# Mutating a nanobody against Cx9C motif-containing protein 4

The target is mitochondrial Cx9C motif-containing protein 4 from leotiomyceta.

Target sequence: MVSRANTSAWNAADSPQGVKDDLKTDPPCHSRACAIQDCLQKSNYSEDKCRSQVDALYECCNEFYKQNGDSASTVSCPKVSLLRLKMKQRAQGL

Starting nanobody, numbered sequentially along the chain: QVQLVESGGGMVQPGGSLRLSCAASGFTFRSSDMSWVRRAPGKGPEWVSTILRGSSDTSYADSVKGRFTISRDNAKNTLYLQMNSLKPEDTALYYCARVLFPAGDGGYAHWGQGTQVTVSS

In silico complex, binder last:
């Protein structure tokens, strides 16, 4: 899905952003999802170059489910079961 | 170049079974997380299941849990979806996807052409 992901305000790799601010967007965590899309386009879809943006999204998504419950949803985040599986994988060093 | 080719779709009656296959080439299959995603008529993509690289850890959407089983054969570079107890709401075009990062209904790097599954009497 195409959004305002191309604006400089969505570049999470170059600026620290509080999870609290990114939970308040509509949809929640939208800015971090947009930052990944920007990074993928700039890197010719090389995920290795976008790992920090992916980690930033997962941090936001984890807090989203913590605050809203496992049954909540946002189009910016994977289902909670998949999120937890991916975070476990990444904690093991990938 | 990356290629993903789904097969095994078809028409089946409710309660029936199908096994989908996805032949992968052009990337290191065993180092990639893989997903099945489906698109029902008039709807957007819906995540079905993911199997992780290396560990064979799996995850399923609630709507298919207990009925569908994702698996992979790294020696054959092939992803599978065993679909049992099929229902009319499972009717969809089923895609094999190489995962870069899962996010909602996006974040997949490469998609196949899809294989049609139709469940009707």
């Amino acid at each position: 899905m195409v959004s305002r992901a191309n604006t400089s305000a969505w570049n999470a790799a170059d600026s620290p952003q509080g999870v609290k601010d990114d939970l308040k967007t509509d949809p929640p965590c939208h800015s971090r999802a947009c930052a990944i899309q920007d990074c993928l386009q700039k890197s010719n879809y090389s995920e290795d170059k976008c790992r920090s943006q992916v980690d930033a999204l997962y941090e936001c998504c984890n807090e989203f489910y913590k605050q809203n419950g496992d049954s909540a949803s946002t189009v910016s985040c994977p289902k909670v079961s998949l999120l937890r599986l991916k975070m476990k994988q990444r904690a093991q060093g990938l | 170049q990356v290629q993903l080719v789904e097969s095994g779709g078809g028409m089946v009656q409710p309660g029936g079974s199908l096994r989908l296959s996805c032949a992968a080439s052009g990337f290191t299959f065993r180092s990639s997380d893989m997903s099945w995603v489906r698109r029902a008529p008039g709807k957007g993509p819906e995540w079905v299941s993911t199997i992780l690289r290396g560990s064979s850890d799996t995850s399923y959407a609630d709507s298919v849990k207990g009925r569908f089983t994702i698996s992979r054969d790294n020696a054959k570079n092939t992803l599978y979806l065993q679909m049992n107890s099929l229902k009319p709401e499972d009717t969809a075009l089923y895609y094999c996807a190489r995962v870069l990062f899962p996010a909602g209904d996006g974040g997949y790097a490469h998609w196949g052409q899809g294989t049609q599954v139709t469940v009707s009497s």

Every structure and binding outcome here is a computed prediction, not a measurement.

## Round 1: A103L/G104N

What does A103L/G104N do to affinity for the target?

Result: It leaves predicted affinity about unchanged, and the starting sequence remains the working design. In the binder's CDR3 loop, A103 grazes target L57 and V75 through P78, while G104 forms a backbone-to-backbone hydrogen bond with target C77. With both side chains enlarged, the binder cannot be placed reliably, so contacts do not explain the tie.

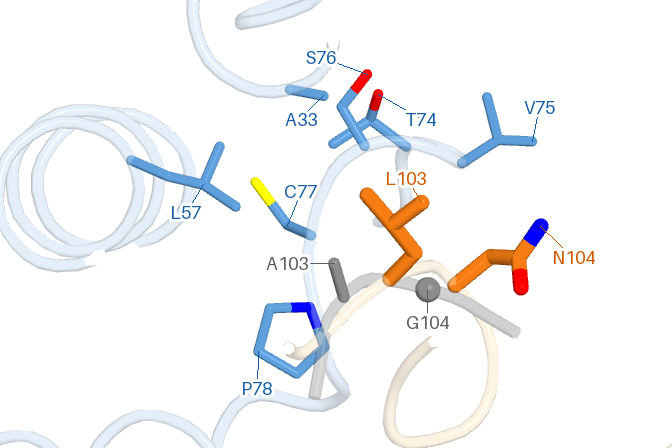
A103L/G104N near target L57 and T74 through P78, with old side chains gray, new ones orange and target residues blue. These views use one predicted model apiece and draw its polar contacts as dashes; some don't hold up in repeat predictions, and the text doesn't count them.

## Round 2: D33T/A103I

If I introduce D33T/A103I, does binding go down?

Result: Yes, predicted binding drops, and the pair is discarded. Binder D33, in CDR1, forms a salt bridge with target K86 and a hydrogen bond with target Q89. Neutral threonine cannot keep that salt bridge, which may be the cost, but the new pose is uncertain and the bulkier binder I103 could also contribute.

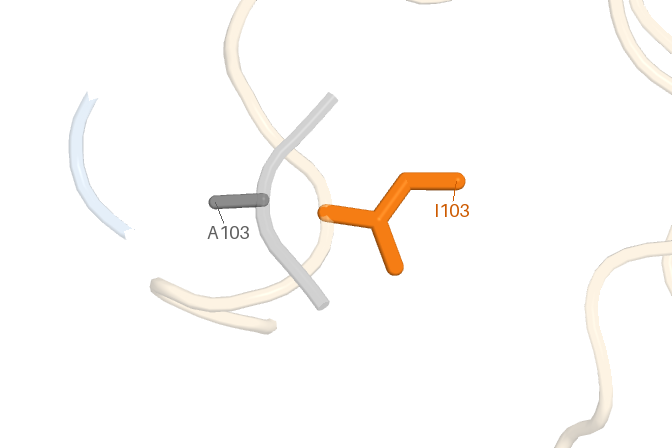
A103I, with the old binder laid onto the new pose and no target residue near enough to draw.

## Round 3: F101W

What's the binding verdict on F101W?

Result: Indifferent, with no real predicted change, so phenylalanine stays. Binder F101, in CDR3, rests on a hydrophobic patch formed by the target's helical residues I36, L40, V54 and L57. Tryptophan keeps only the contacts with I36 and L40, so a larger ring alone seems to offer nothing.

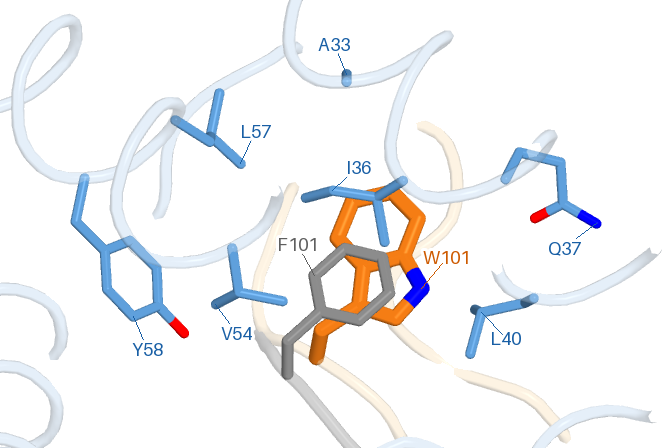
F101W among target I36, Q37, L40, V54 and L57.

## Round 4: R53L/A103M

How does R53L/A103M stack up against the working design on binding?

Result: Behind it in the prediction, so neither mutation is kept. Binder R53, in CDR2, lies near the positive charge of target K86. Leucine would remove that possible repulsion, while methionine adds bulk at binder position 103. Without a dependable pose, the loss cannot be traced to either.

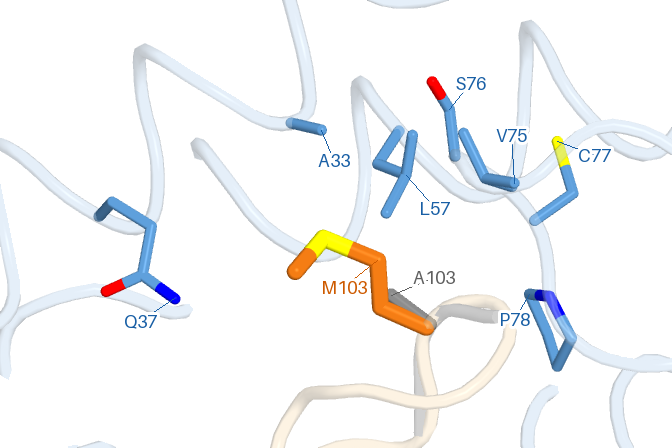
A103M beside target L57 and V75 through P78.

## Round 5: F101Y

Is binding to the target enhanced by F101Y?

Result: Yes, predicted binding is enhanced, and F101Y enters the working design. Tyrosine keeps the ring against target I36, L40, V54 and L57 and adds a hydrogen bond to target Q37. Its hydroxyl probably helps by satisfying a polar group at the edge of the hydrophobic patch. Nearby, binder D105 gains contact with target V75, while binder L100 loses contact with target L40.

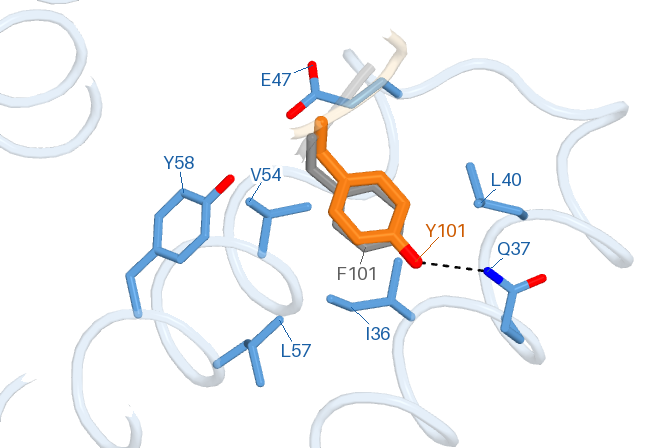
F101Y among target I36, Q37, L40, V54 and L57.

## Round 6: S59K/D105T

What does S59K/D105T do to affinity?

Result: It lowers predicted affinity sharply, and the pair is dropped. Binder S59, in CDR2, hydrogen-bonds to target S81 and the backbone of target L82. Binder D105, in CDR3, pairs its backbone with that of target V75. A long lysine or a branched threonine could disturb these close contacts, but no reliable pose shows whether either does.

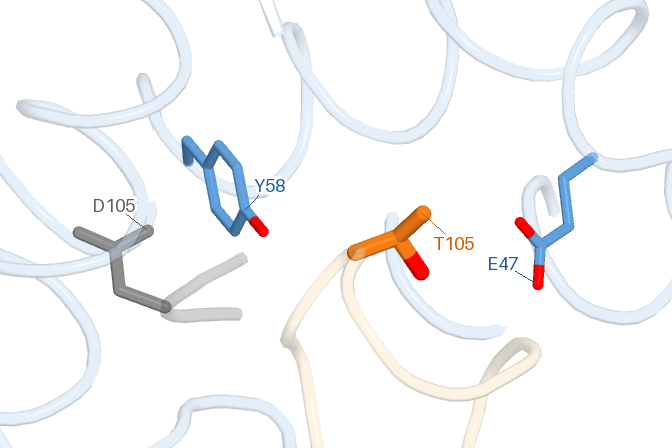
D105T with target E47 and Y58, the old binder laid onto the new pose.

## Round 7: D57T/G104P

If I introduce D57T/G104P, does binding go down?

Result: Yes, predicted binding drops steeply, and the working design stands. Binder D57, in CDR2, lies against target L85, and binder G104 bonds to the backbone of target C77. Proline lacks a backbone NH and restricts loop shape, so it may spoil that pairing. The pose is unresolved, however, and D57T may share the blame.

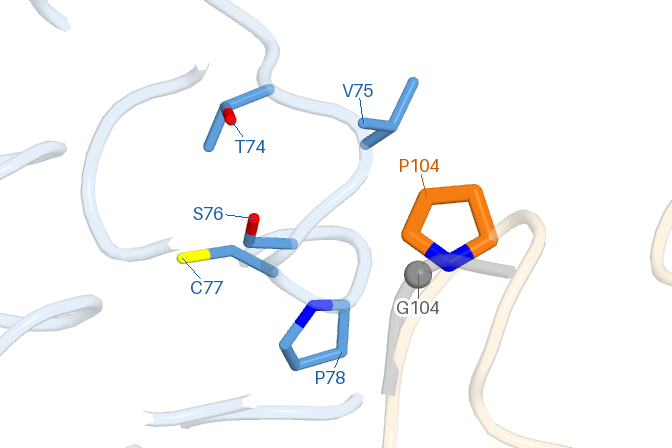
G104P beside target T74 through P78.

## Round 8: L52I/G104A

What's the binding verdict on L52I/G104A?

Result: Unfavorable, with much weaker predicted binding, so both mutations are rejected. Binder L52, in CDR2, touches target L85 and Q89. Isoleucine moves its branch closer to the backbone, while alanine adds a methyl group where binder G104 meets target C77. Either could upset a close fit, but the modelled complex is too uncertain to tell.

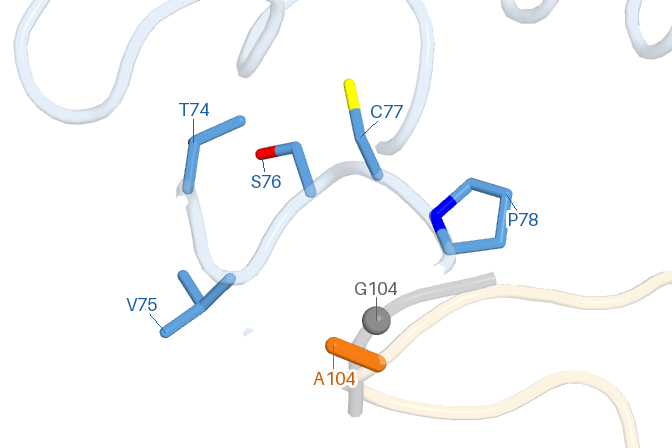
G104A beside target T74 through P78.

## Round 9: T58Y/Y101W

How does T58Y/Y101W stack up against the working design?

Result: Behind it on predicted binding, and it is not carried forward. Binder position 58, in CDR2, only brushes target L85 with either side chain. Binder W101 covers the hydrophobic patch and reaches target A33, but loses the hydrogen bond to target Q37. That is a plausible cost, though binder R53 also loses a backbone hydrogen bond to target Q89.

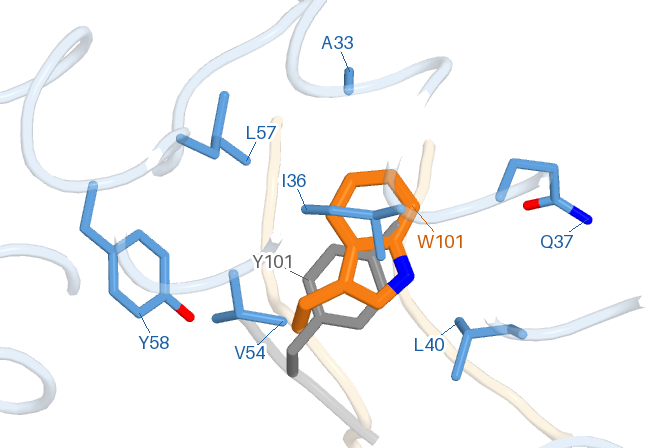
Y101W among target A33, I36, Q37, L40, V54 and L57.

## Round 10: D57R/Y101W

Is binding enhanced by D57R/Y101W?

Result: No, predicted binding is greatly diminished, and the pair is set aside. Tryptophan again removes the hydroxyl of binder Y101, while arginine reverses the binder's charge beside target L85. The larger drop than in round 9 suggests that D57R adds a penalty, but there is no trustworthy pose to explain it.

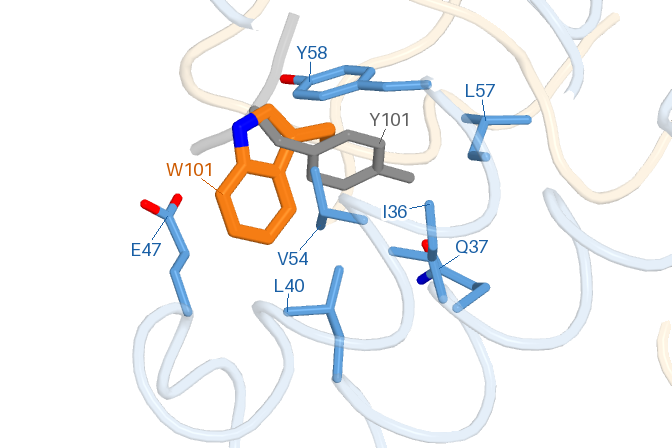
Y101W with target I36, Q37, L40, E47 and Y58.

## Round 11: G104E

What does G104E do to affinity?

Result: It lowers predicted affinity, so glycine stays. Binder E104 leans on target V75, and the backbone hydrogen bond with target C77 disappears. New contacts from binder L100 to target L40 and Y45, and from binder P102 to target Y58, do not compensate. In this pose, the backbone pairing appears to be worth more than the added packing.

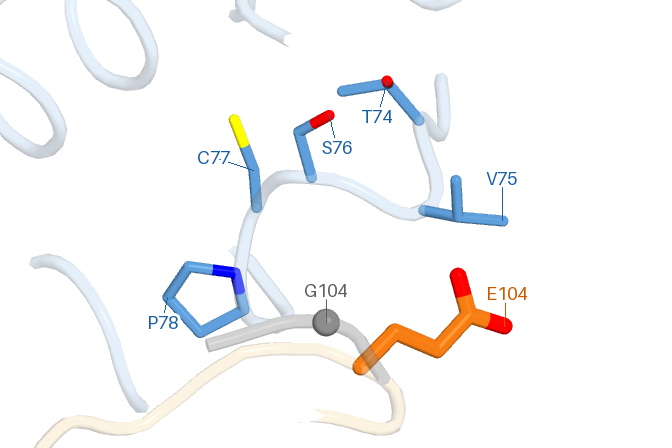
G104E beside target V75, S76 and C77.

## Round 12: Y101E

If I introduce Y101E, does binding go down?

Result: Yes, predicted binding falls a long way, and tyrosine is retained. The variant has no well-defined pose. Glutamate would replace the ring that covers target I36, L40, V54 and L57 with a charge that is costly to bury. The ability to hydrogen-bond is probably not enough here without the ring.

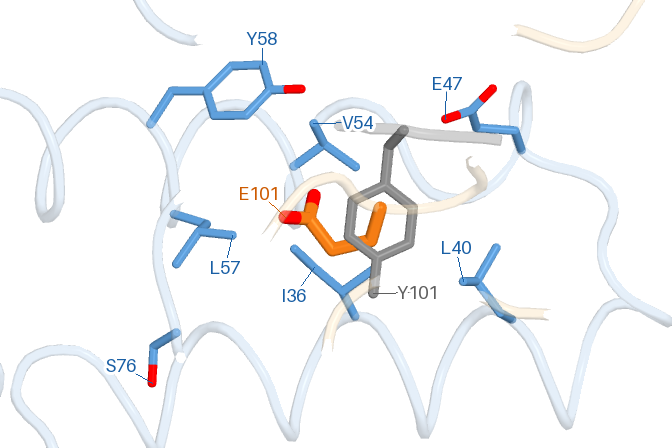
Y101E among target I36, L40, V54 and L57.

## Round 13: P102I/G104W

What's the binding verdict on P102I/G104W?

Result: Unfavorable, with weaker predicted binding, so neither is adopted. In CDR3, binder I102 keeps proline's backbone hydrogen bond to target Y58 and its contacts with target L82 and K86, and adds target P78. Binder W104 lies against target V75 and K79 but loses the bond to C77. The resemblance to round 11 makes G104W the likelier cause.

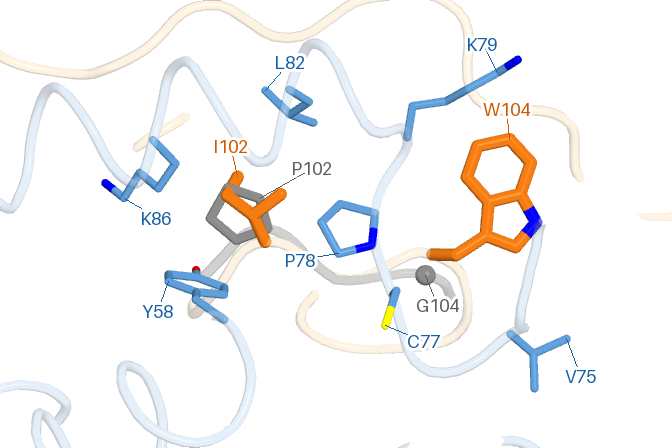
P102I/G104W with target Y58, V75, C77, P78, K79, L82 and K86.

## Round 14: T50M/P102F

How does T50M/P102F stack up against the working design?

Result: Ahead of it on predicted binding, and both mutations join F101Y. Binder M50, in CDR2, contacts target L82 as threonine does. Binder F102 keeps the backbone bond to target Y58 and the contacts with target L82 and K86, and also reaches target P78. Larger nonpolar side chains may cover this surface better, though neither is tested alone.

Elsewhere, binder R53 meets target L94, binder S55 hydrogen-bonds to target Q89, and binder L100 regains target L40. Framework W47 loses contact with target K79 and L82, and binder S59 loses its bond to target S81.

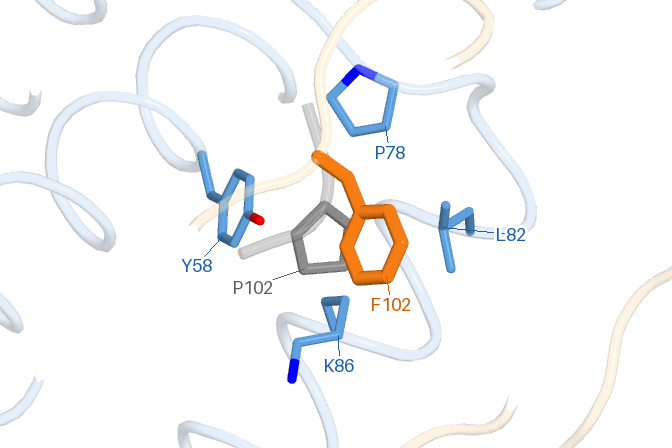
P102F among target Y58, P78, L82 and K86.

## Round 15: A103T/H110F

Is binding enhanced by A103T/H110F?

Result: Yes, predicted binding is enhanced, and both CDR3 mutations are carried forward. Binder A103 rests on target S76, whereas threonine only skims target V75 through P78. Binder position 110 contacts target Y45 before and after, and phenylalanine may be a better nonpolar partner for that ring. The binder also shifts on the target, so the gain cannot be assigned to one mutation.

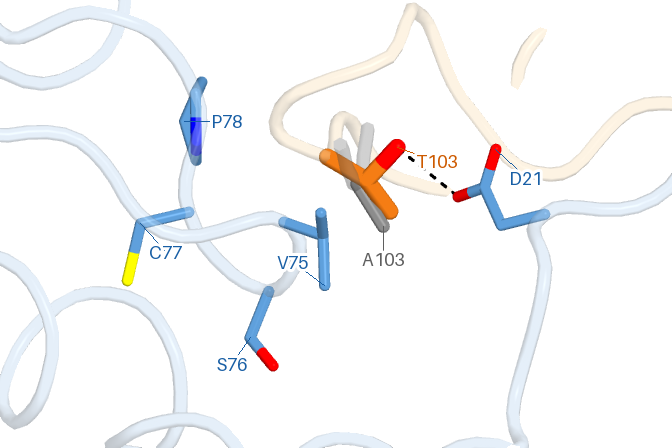
A103T with target D21 and V75 through P78, the old binder laid onto the new pose.

## Round 16: S31N/G104E

What does S31N/G104E do to affinity?

Result: It leaves predicted affinity about the same, and the working design is unchanged. Binder S31, in CDR1, has no consistent partner, and asparagine scarcely reaches target E47. The pose moves, and binder E104 keeps glycine's backbone bonds with target V75 and C77 while hydrogen-bonding to target S73 and touching T74 and V75. The preserved pairing may explain why glutamate is tolerated here, unlike in round 11.

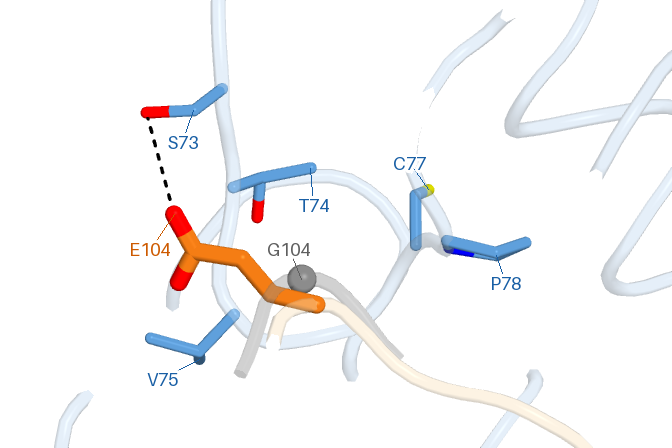
G104E beside target S73, T74, V75, C77 and P78.

## Round 17: D33E/M50L

If I introduce D33E/M50L, does binding go down?

Result: Yes, predicted binding drops heavily, and the pair is discarded. Glutamate lengthens the binder side chain that forms a salt bridge with target K86, and leucine puts a branched group where binder M50 meets target L82. Charge and hydrophobicity are conserved, so geometry may matter, but no convincing pose confirms this.

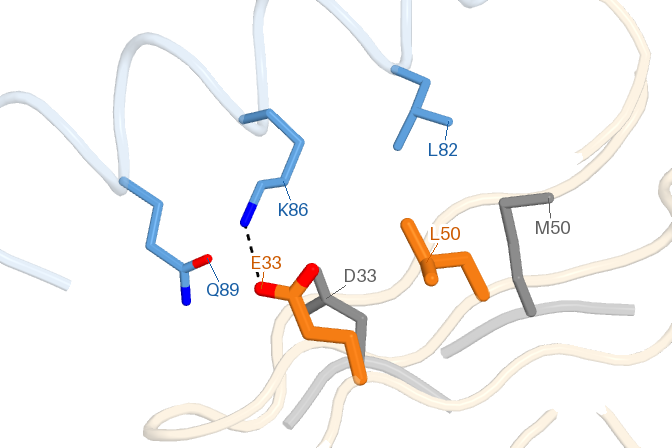
D33E/M50L with target L82, K86 and Q89.

## Round 18: R53N/S55H

What's the binding verdict on R53N/S55H?

Result: Unfavorable, with far weaker predicted binding, so neither CDR2 mutation is kept. Binder R53 sits near the like charges of target R51 and K86, but also touches target L94 and makes a backbone hydrogen bond to target Q89. Asparagine still bonds to Q89 but loses L94, and histidine gives up the bond from binder S55 to Q89. The pose changes, and these losses seem to outweigh both the charge relief and a new salt bridge between binder R98 and target E47.

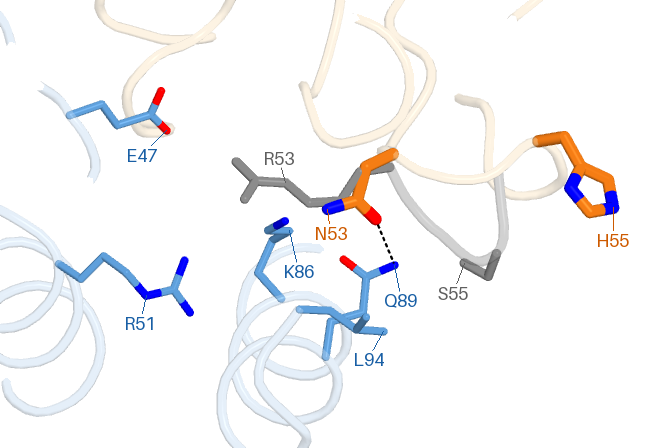
R53N/S55H with target E47, R51, K86, Q89 and L94.

## The design with T50M/F101Y/P102F/A103T/H110F

The best design overall comes from round 15. Its predicted binding is far better than that of the starting nanobody, and its interface is modelled with moderate confidence.

Final sequence: QVQLVESGGGMVQPGGSLRLSCAASGFTFRSSDMSWVRRAPGKGPEWVSMILRGSSDTSYADSVKGRFTISRDNAKNTLYLQMNSLKPEDTALYYCARVLYFTGDGGYAFWGQGTQVTVSS

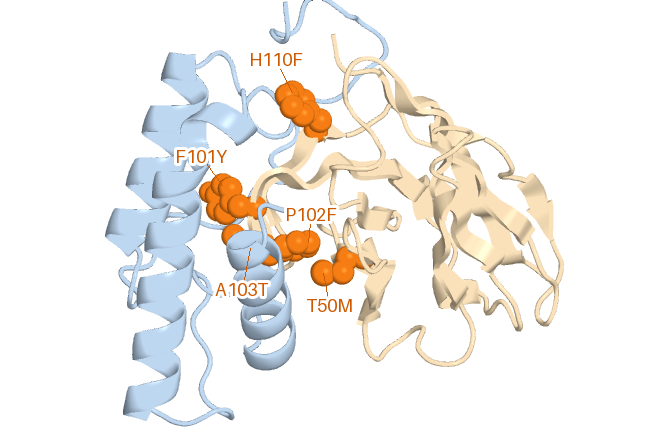
The whole final complex, with the target pale blue, the binder pale orange and side chains that differ from the start as orange spheres.

## What does this target want from a binder?

The predictions favor an aromatic CDR3. The clearest preference is tyrosine at binder position 101, which covers target I36, L40, V54 and L57 and hydrogen-bonds to Q37. Binder L100 and Y108 add contacts with target L40, and binder Y108 and F110 meet target Y45. Binder F102 covers target P78, L82 and K86. The support for M50 with F102, and for T103 with F110, applies only to those pairs. At binder position 104, backbone pairing with target V75 and C77 appears to matter most, and no variant replacing glycine comes out ahead.

Along the target helix bearing L82 through Q89, the predictions favor nonpolar binder M50 and L52, a short acid at binder D33 for target K86, and a small polar binder S55 for target Q89. Variants that replace binder R53, D57 or S59 all fare worse, though each carries a second mutation.

The predictions argue against glutamate in place of the ring at 101, against trading hydrogen bonds for bulk, and against assuming that a conservative swap or the removal of a like charge is safe.